Q: The target is a response regulator transcription factor from a Paceibacterota bacterium, possibly just one domain of it.

Target sequence: MKKIMIIEDDKELQEMYKINFELAGYKVFQEMDGLEGISTIVDKKPDVILLDINMPNMDGFEFLKVMKNNTSINIPVIVCSDMSDKKTYDKSIEAGAISFLLKVDYSGKELVEKVDRIIKGIDL

Starting minibinder: GISRALRRIIRVLSRAIPRQIRRILRAIRRYLRNGTEESEEEVEEDIEGLIFLINALTYLVVEQIKRDKEEEEEEEQ

The predicted pose of the binder on its target:
């Protein structure tokens, strides 16, 4: 069973993500900010992280830097953002995200399928 | 004073770190009882988790102190 941690402060999005990933057979862990996510990584050891960049308490770039600067735990991080500018994309990839997805491009089911392909190494 | 953001970082990680230490101690006791390759790997994995938390705490505290100092200087101007 694949384990996904979703870091997202929007409760409606979190519920939609949970439903779709659970239907696809994932065990889902949900956090409202990156700081809580750091603790959950150690406790739950997710296989993949879906990260929103635009969060009020700990911005997603800081979370990415924590993950990049650490060699003891290697978990792929996929950014899912409502911001489409090249600067946000470039910062996410430079900070270590393995992929950058626009929220507007994916329904819940389409997002799950995309994440599946990314962690299988079929897609970016 | 200590900012809310810095206090929150300390609160979250100061709970997570002792919990991880207890997890390591339990894993060490299991290894001492049975000495299997599996129990040894468990100890190593739990130690890696502690290293991750300490590195995260160090990085986040330093960066937040920098942000708090910058904010204080801007308010004084």

A: All structures and outcomes here are model predictions, untested by experiment.

Q: Does Q20→T + N34→D + E48→N make this minibinder a weaker binder of the target?

A: No, it is predicted to be stronger, and this variant becomes the parent. In helix 1, T20 rests against target V42 as the glutamine did, while position 34 stays out of the interface. In helix 2, N48 keeps the glutamate's contact and backbone hydrogen bond with target S72. Binder F52 gains a backbone hydrogen bond to that serine too. This may help, but no single mutation can take the credit.

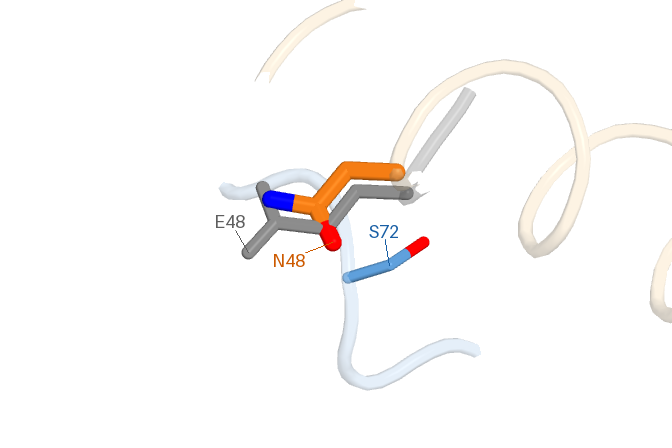
E48→N beside target S72, with the old side chain in gray, the new one in orange and the target in blue. Only one of the repeated predictions is pictured each time, with dashes for its possible hydrogen bonds; the text follows the consensus of the predictions, so the two can differ.

Q: Is binding worse or better with L13→I + R23→E + A56→E?

A: Far worse in the prediction, with no reliable placement of the binder at all. In the parent, L13 grazes target L35 and I38, A56 grazes target I38 and V66, and R23 forms a salt bridge with target D43. Facing an acid with an acid, or pushing a charge into a hydrophobic patch, could each be costly, though the causes are not separated.

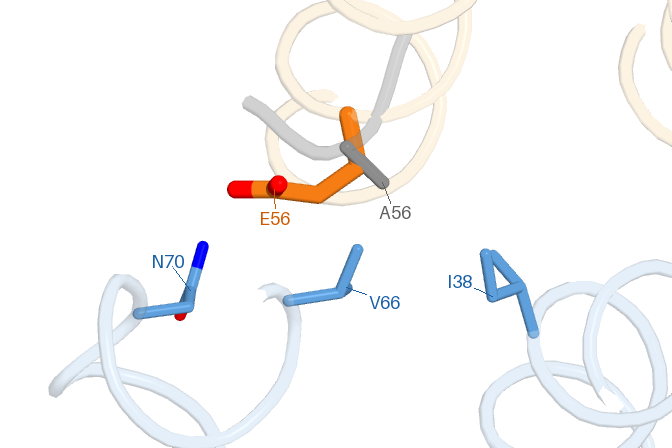
A56→E with target I38, V66 and N70.

Q: Suppose R19→D were introduced into the binder. What would happen to its binding?

A: It would probably weaken. From helix 1, R19 hydrogen-bonds to target S39 and pairs with target D43, and the short, negative aspartate does neither. Binder A16 picks up a contact with S39, while binder L60 loses target M58. The likely lesson is that this acidic spot suits a long, positive side chain.

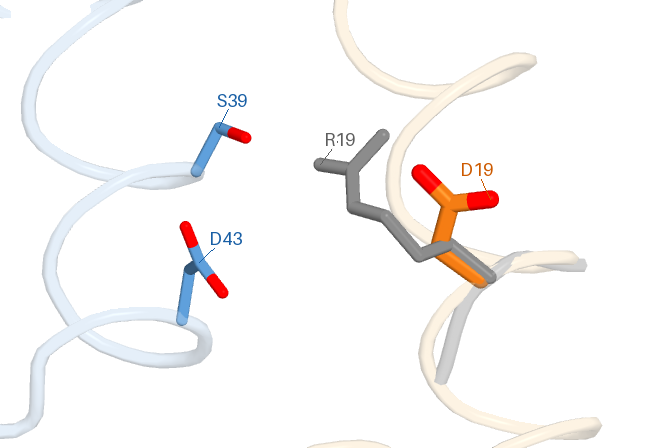
R19→D with target S39 and D43.

Q: Where does the I51→M + L60→Q + R67→K variant land relative to the parent?

A: Far below it in predicted binding. All three sit in helix 2. K67 preserves the salt bridge to target E62, but M51 only brushes target S72, where the isoleucine sat snugly. L60 lay against target M58, E62 and V66, whereas the glutamine makes only glancing contacts. The backbone hydrogen bonds from binder N48 and F52 to S72 also disappear, suggesting a generally looser helix.

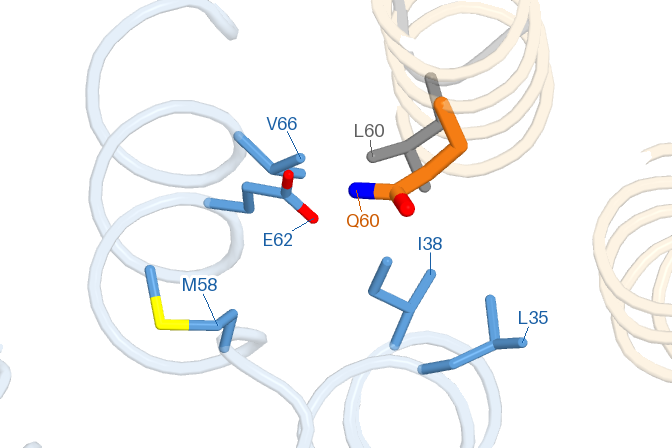
L60→Q among target L35, I38, M58, E62 and V66.

Q: Does E75→R make the binder weaker?

A: No, predicted binding is about the same, and the parent stays. Position 75, near the end of helix 2, does not engage the target with either charge. A salt bridge between binder R15 and target E36 drops out, at no apparent cost.

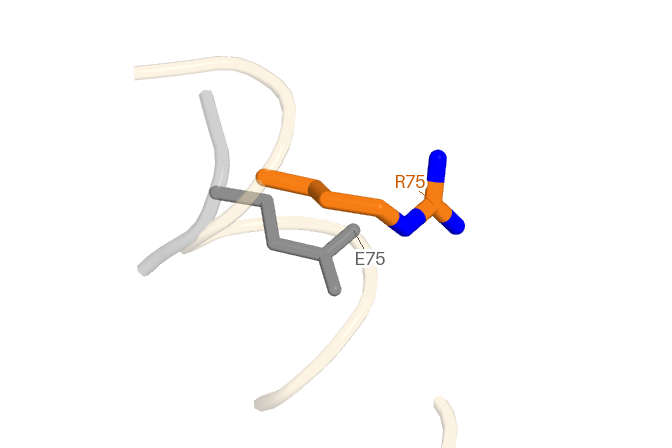
E75→R, with no target residue close enough to draw.

Q: Is binding worse or better with R15→N?

A: Neither; it is predicted to be essentially unchanged. The asparagine gives up that same bridge from helix 1 to target E36 and forms nothing in its place. The pairing seems dispensable, perhaps because water competes well for exposed charges.

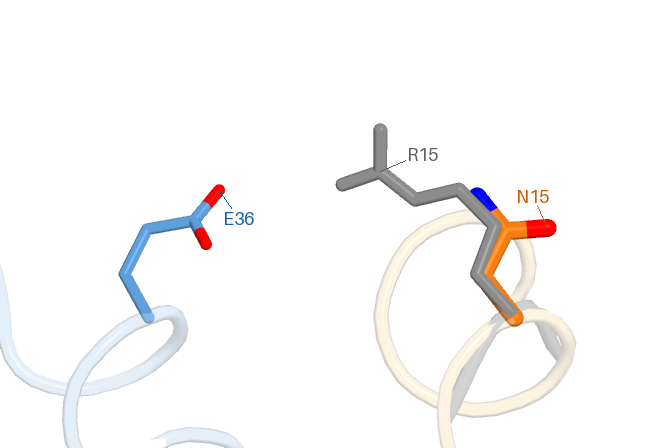
R15→N near target E36.

Q: Suppose E45→D were introduced. What would happen?

A: Probably little change in binding. This helix 2 residue only skims target K45, whether as glutamate or as the shorter aspartate. The charge is conserved, and length appears to matter little for so light a contact.

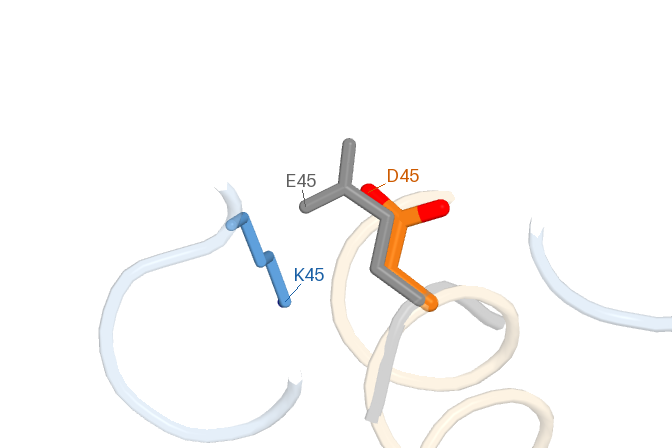
Binder E45→D near target K45.

Q: Where does L60→Q alone land relative to the parent?

A: Far below it, according to the prediction. The glutamine still reaches target M58 and V66 but loses target E62, and binder E63 now sits close to that like-charged residue. A polar amide is presumably a poor substitute for leucine against methionine and valine. This mutation could by itself account for the drop in the earlier triple variant, though that does not clear its companions.

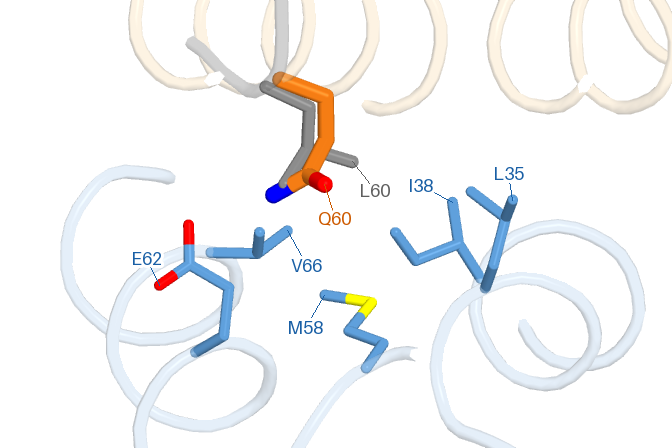
L60→Q on its own, with target L35, I38, M58, E62 and V66.

Q: Does L53→M make the binder weaker?

A: Yes, it is predicted to be weaker. Both side chains reach from helix 2 to target V42. Binder I9 gains a contact with target L35, and binder R15 loses its seemingly dispensable bridge, so the contacts do not really explain the decline. Branched leucine may simply fit better than flexible methionine.

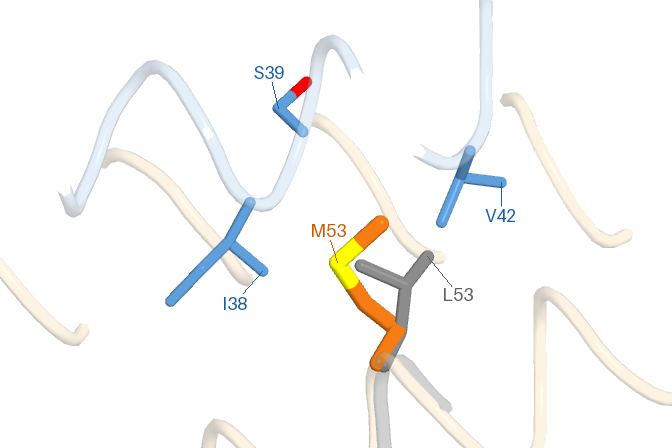
L53→M with target I38, S39 and V42.

Q: Is binding worse or better with P18→A?

A: Better in the prediction, and this variant becomes the parent. Neither residue engages the target, but proline cannot donate a backbone hydrogen bond and tends to bend a helix, so alanine probably lets helix 1 sit more comfortably. Binder L13 and A16 now settle against target S39, and R19 switches its hydrogen bond from that serine's side chain to its backbone. Binder V12 and R15 let go of target E36.

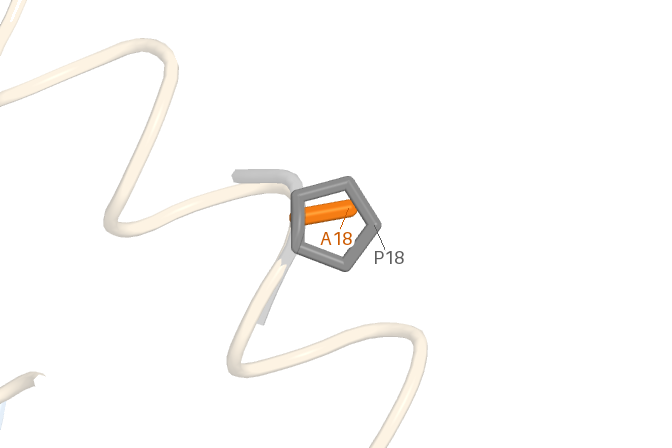
P18→A, with no target residue within drawing range.

Q: Suppose A16→E were introduced. What would happen to binding?

A: It would probably weaken. The glutamate keeps alanine's contact with target S39 and adds a hydrogen bond, but it brings negative charge close to target D43. Binder R19 loses its links to both residues. Binder F52 gains target V42, yet repulsion and the disturbed arginine appear to outweigh the additions.

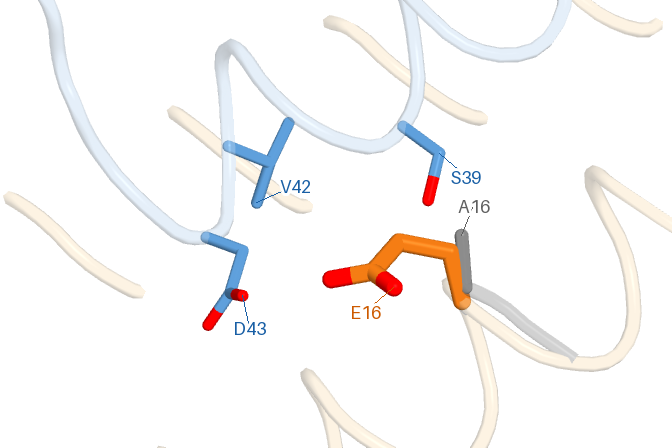
A16→E with target S39, V42 and D43.

Q: Where does the I51→V variant land relative to the parent?

A: On par with it in predicted binding, so it is not kept. Valine leans on target S72 just as isoleucine does, which suggests the extra carbon contributes little.

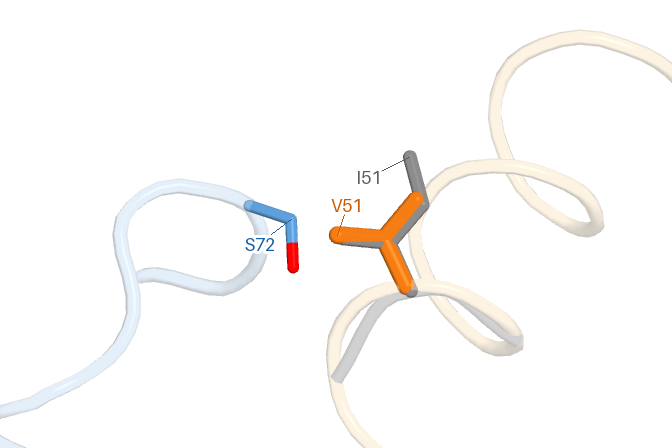
I51→V beside target S72.

Q: Does E63→T make the binder weaker?

A: No, binding is expected to stay about level. Both residues lie on helix 2 at the fringe of target E62. Removing an acid near another acid might seem useful, but this contact is apparently too faint to matter.

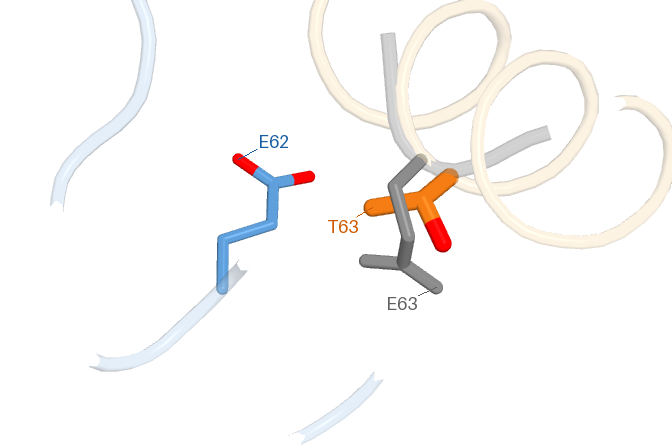
E63→T near target E62.

Q: Is binding worse or better with A16→H + D46→H + F52→Q?

A: Predicted binding is far worse. H16 adds hydrogen bonds to target E36 and S39, while binder L13 and R19 lose their hold on S39. H46 gives up a faint contact with target K45. F52 had nestled among target I38, I41, V66, M67, N70 and I73. The glutamine hydrogen-bonds to N70 and S72 and touches V42, but abandons I38, I41, V66 and M67. Leaving this largely hydrophobic pocket unfilled is a plausible cause, although that mutation is not isolated.

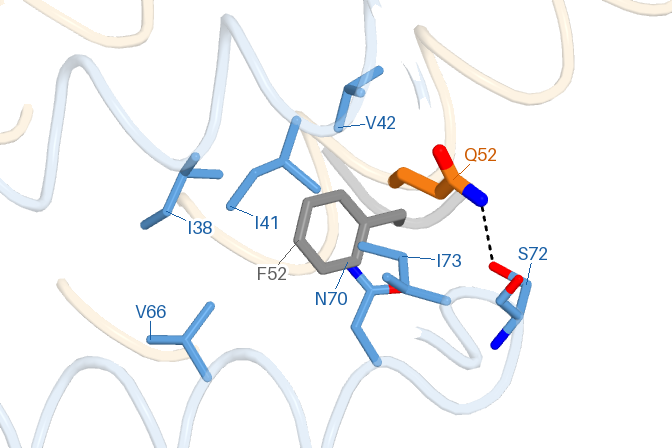
F52→Q among target I38, I41, V42, V66, N70, S72 and I73.

Q: Suppose L13→F + G49→W + F52→Y were introduced. What would happen?

A: Binding would probably weaken greatly. F13 adds target I38 to the leucine's contacts. W49 spreads over target I41, V42, K45 and I73, where glycine hardly reached the surface. Y52 hydrogen-bonds to the backbone of target I38 but loses V66. Meanwhile, binder R19 loses its bond to target S39, and binder L60 slips off target M58. The combined bulk may keep the helices from seating properly despite the new contacts.

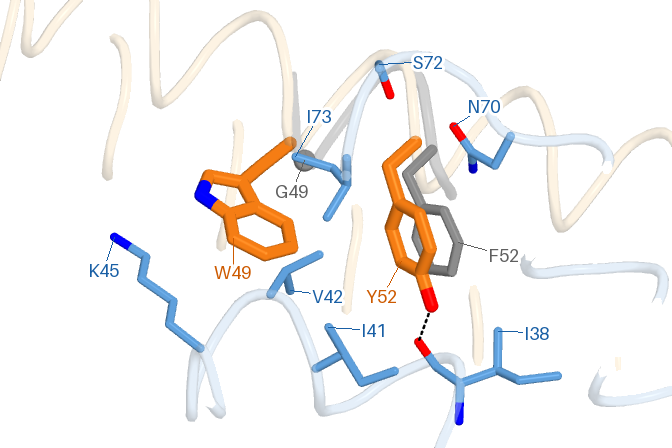
F52→Y + G49→W with target I38, I41, V42, K45, N70, S72 and I73.

Q: Where does the E63→Q variant land relative to the parent?

A: Roughly level in the prediction, so the parent stays. Like threonine, glutamine removes the charge and remains at the margin of target E62, again suggesting a tolerant position.

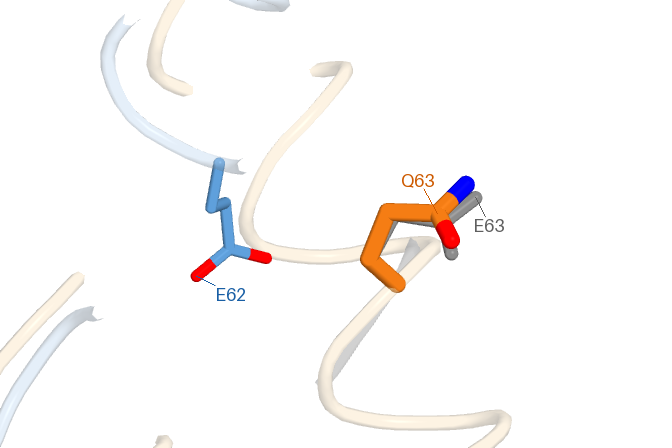
E63→Q near target E62.

Q: Does L13→F + R23→E + R67→D make the binder weaker?

A: Yes, it is predicted to be much weaker. F13 trades target S39 for I38. R23 had bonded to target D43 and the backbone of V42, and R67 to target E62, and neither acidic replacement keeps any of this. Binder F52 and L60 also lose target V66 and M58, respectively. Reversing two charges that face acids is a likely contributor, but its share cannot be separated from the phenylalanine's.

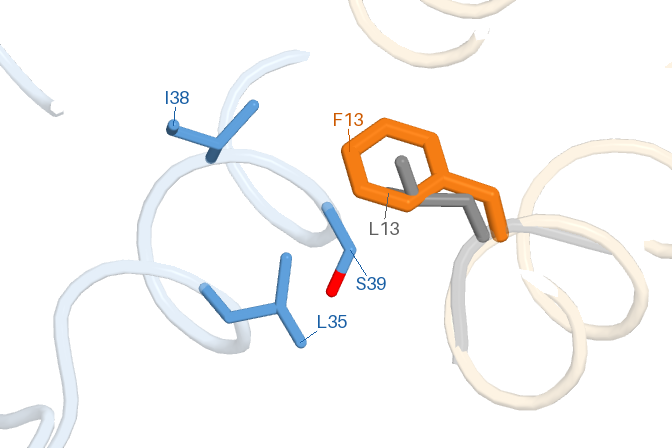
L13→F with target L35, I38 and S39.

Q: Is binding worse or better with L13→Y + R19→G + L53→V?

A: Far worse, as modelled. Y13 likewise exchanges target S39 for I38, and V53 still meets target V42, while binder F52 shifts from target V66 toward V42. G19 forfeits the arginine's bonds to target S39 and D43, and glycine also tends to destabilize helices. The decline is consistent with the earlier R19→D result, though all three mutations may contribute.

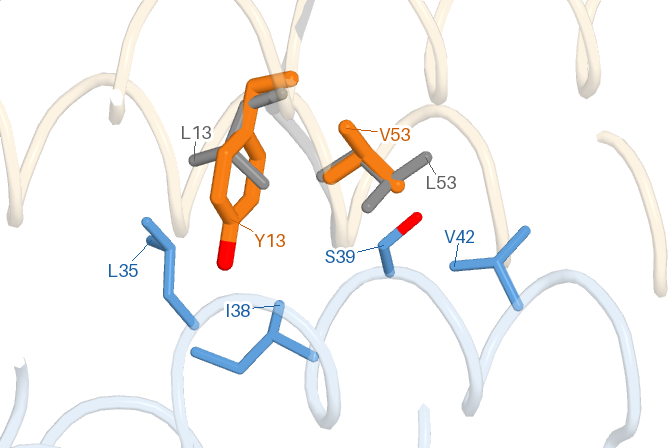
L13→Y + L53→V with target L35, I38, S39 and V42.

Q: Which design comes out best overall?

A: The one carrying P18→A + Q20→T + N34→D + E48→N. It is predicted to bind far better than the starting design, with a confidently modelled interface.

Final sequence: GISRALRRIIRVLSRAIARTIRRILRAIRRYLRDGTEESEEEVEEDINGLIFLINALTYLVVEQIKRDKEEEEEEEQ

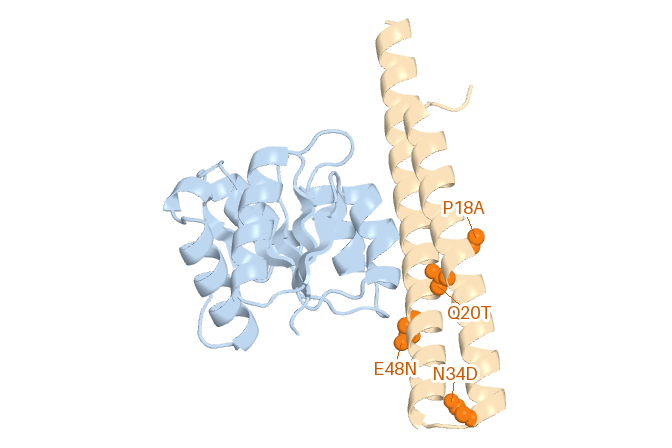
The final complex, with the target in pale blue, the binder in pale orange and the side chains that differ from the start as orange spheres.

Q: What does this target want from a binder?

A: The predictions favor a hydrophobic center flanked by positive charges. On binder helix 2, F52 fills the pocket around target I38, I41, V66, M67 and I73, L53 covers target V42, and L60 meets target M58 and V66, with Y59 alongside. Leucine is preferred to glutamine at 60 and to methionine at 53. The case for phenylalanine at 52 rests on its contacts and on combined mutations. Binder N48 and F52 also hold target S72 through backbone hydrogen bonds.

On helix 1, the predictions favor alanine over proline at 18, a small, uncharged residue at 16, and arginine at 19 to reach target S39 and D43. Binder V12 and L13 cover target L35. Further salt bridges run from binder R8 to target D33 and E36, from R23 to target D43, and from R67 to target E62, though their individual worth is not established. Binder positions 15, 45, 51, 63 and 75 tolerate the replacements tried.

The predictions argue against acids facing target D43, polar groups in the hydrophobic center, and several bulky aromatics added at once. Extra contacts appear to be of little use when they displace those that already seat the two helices.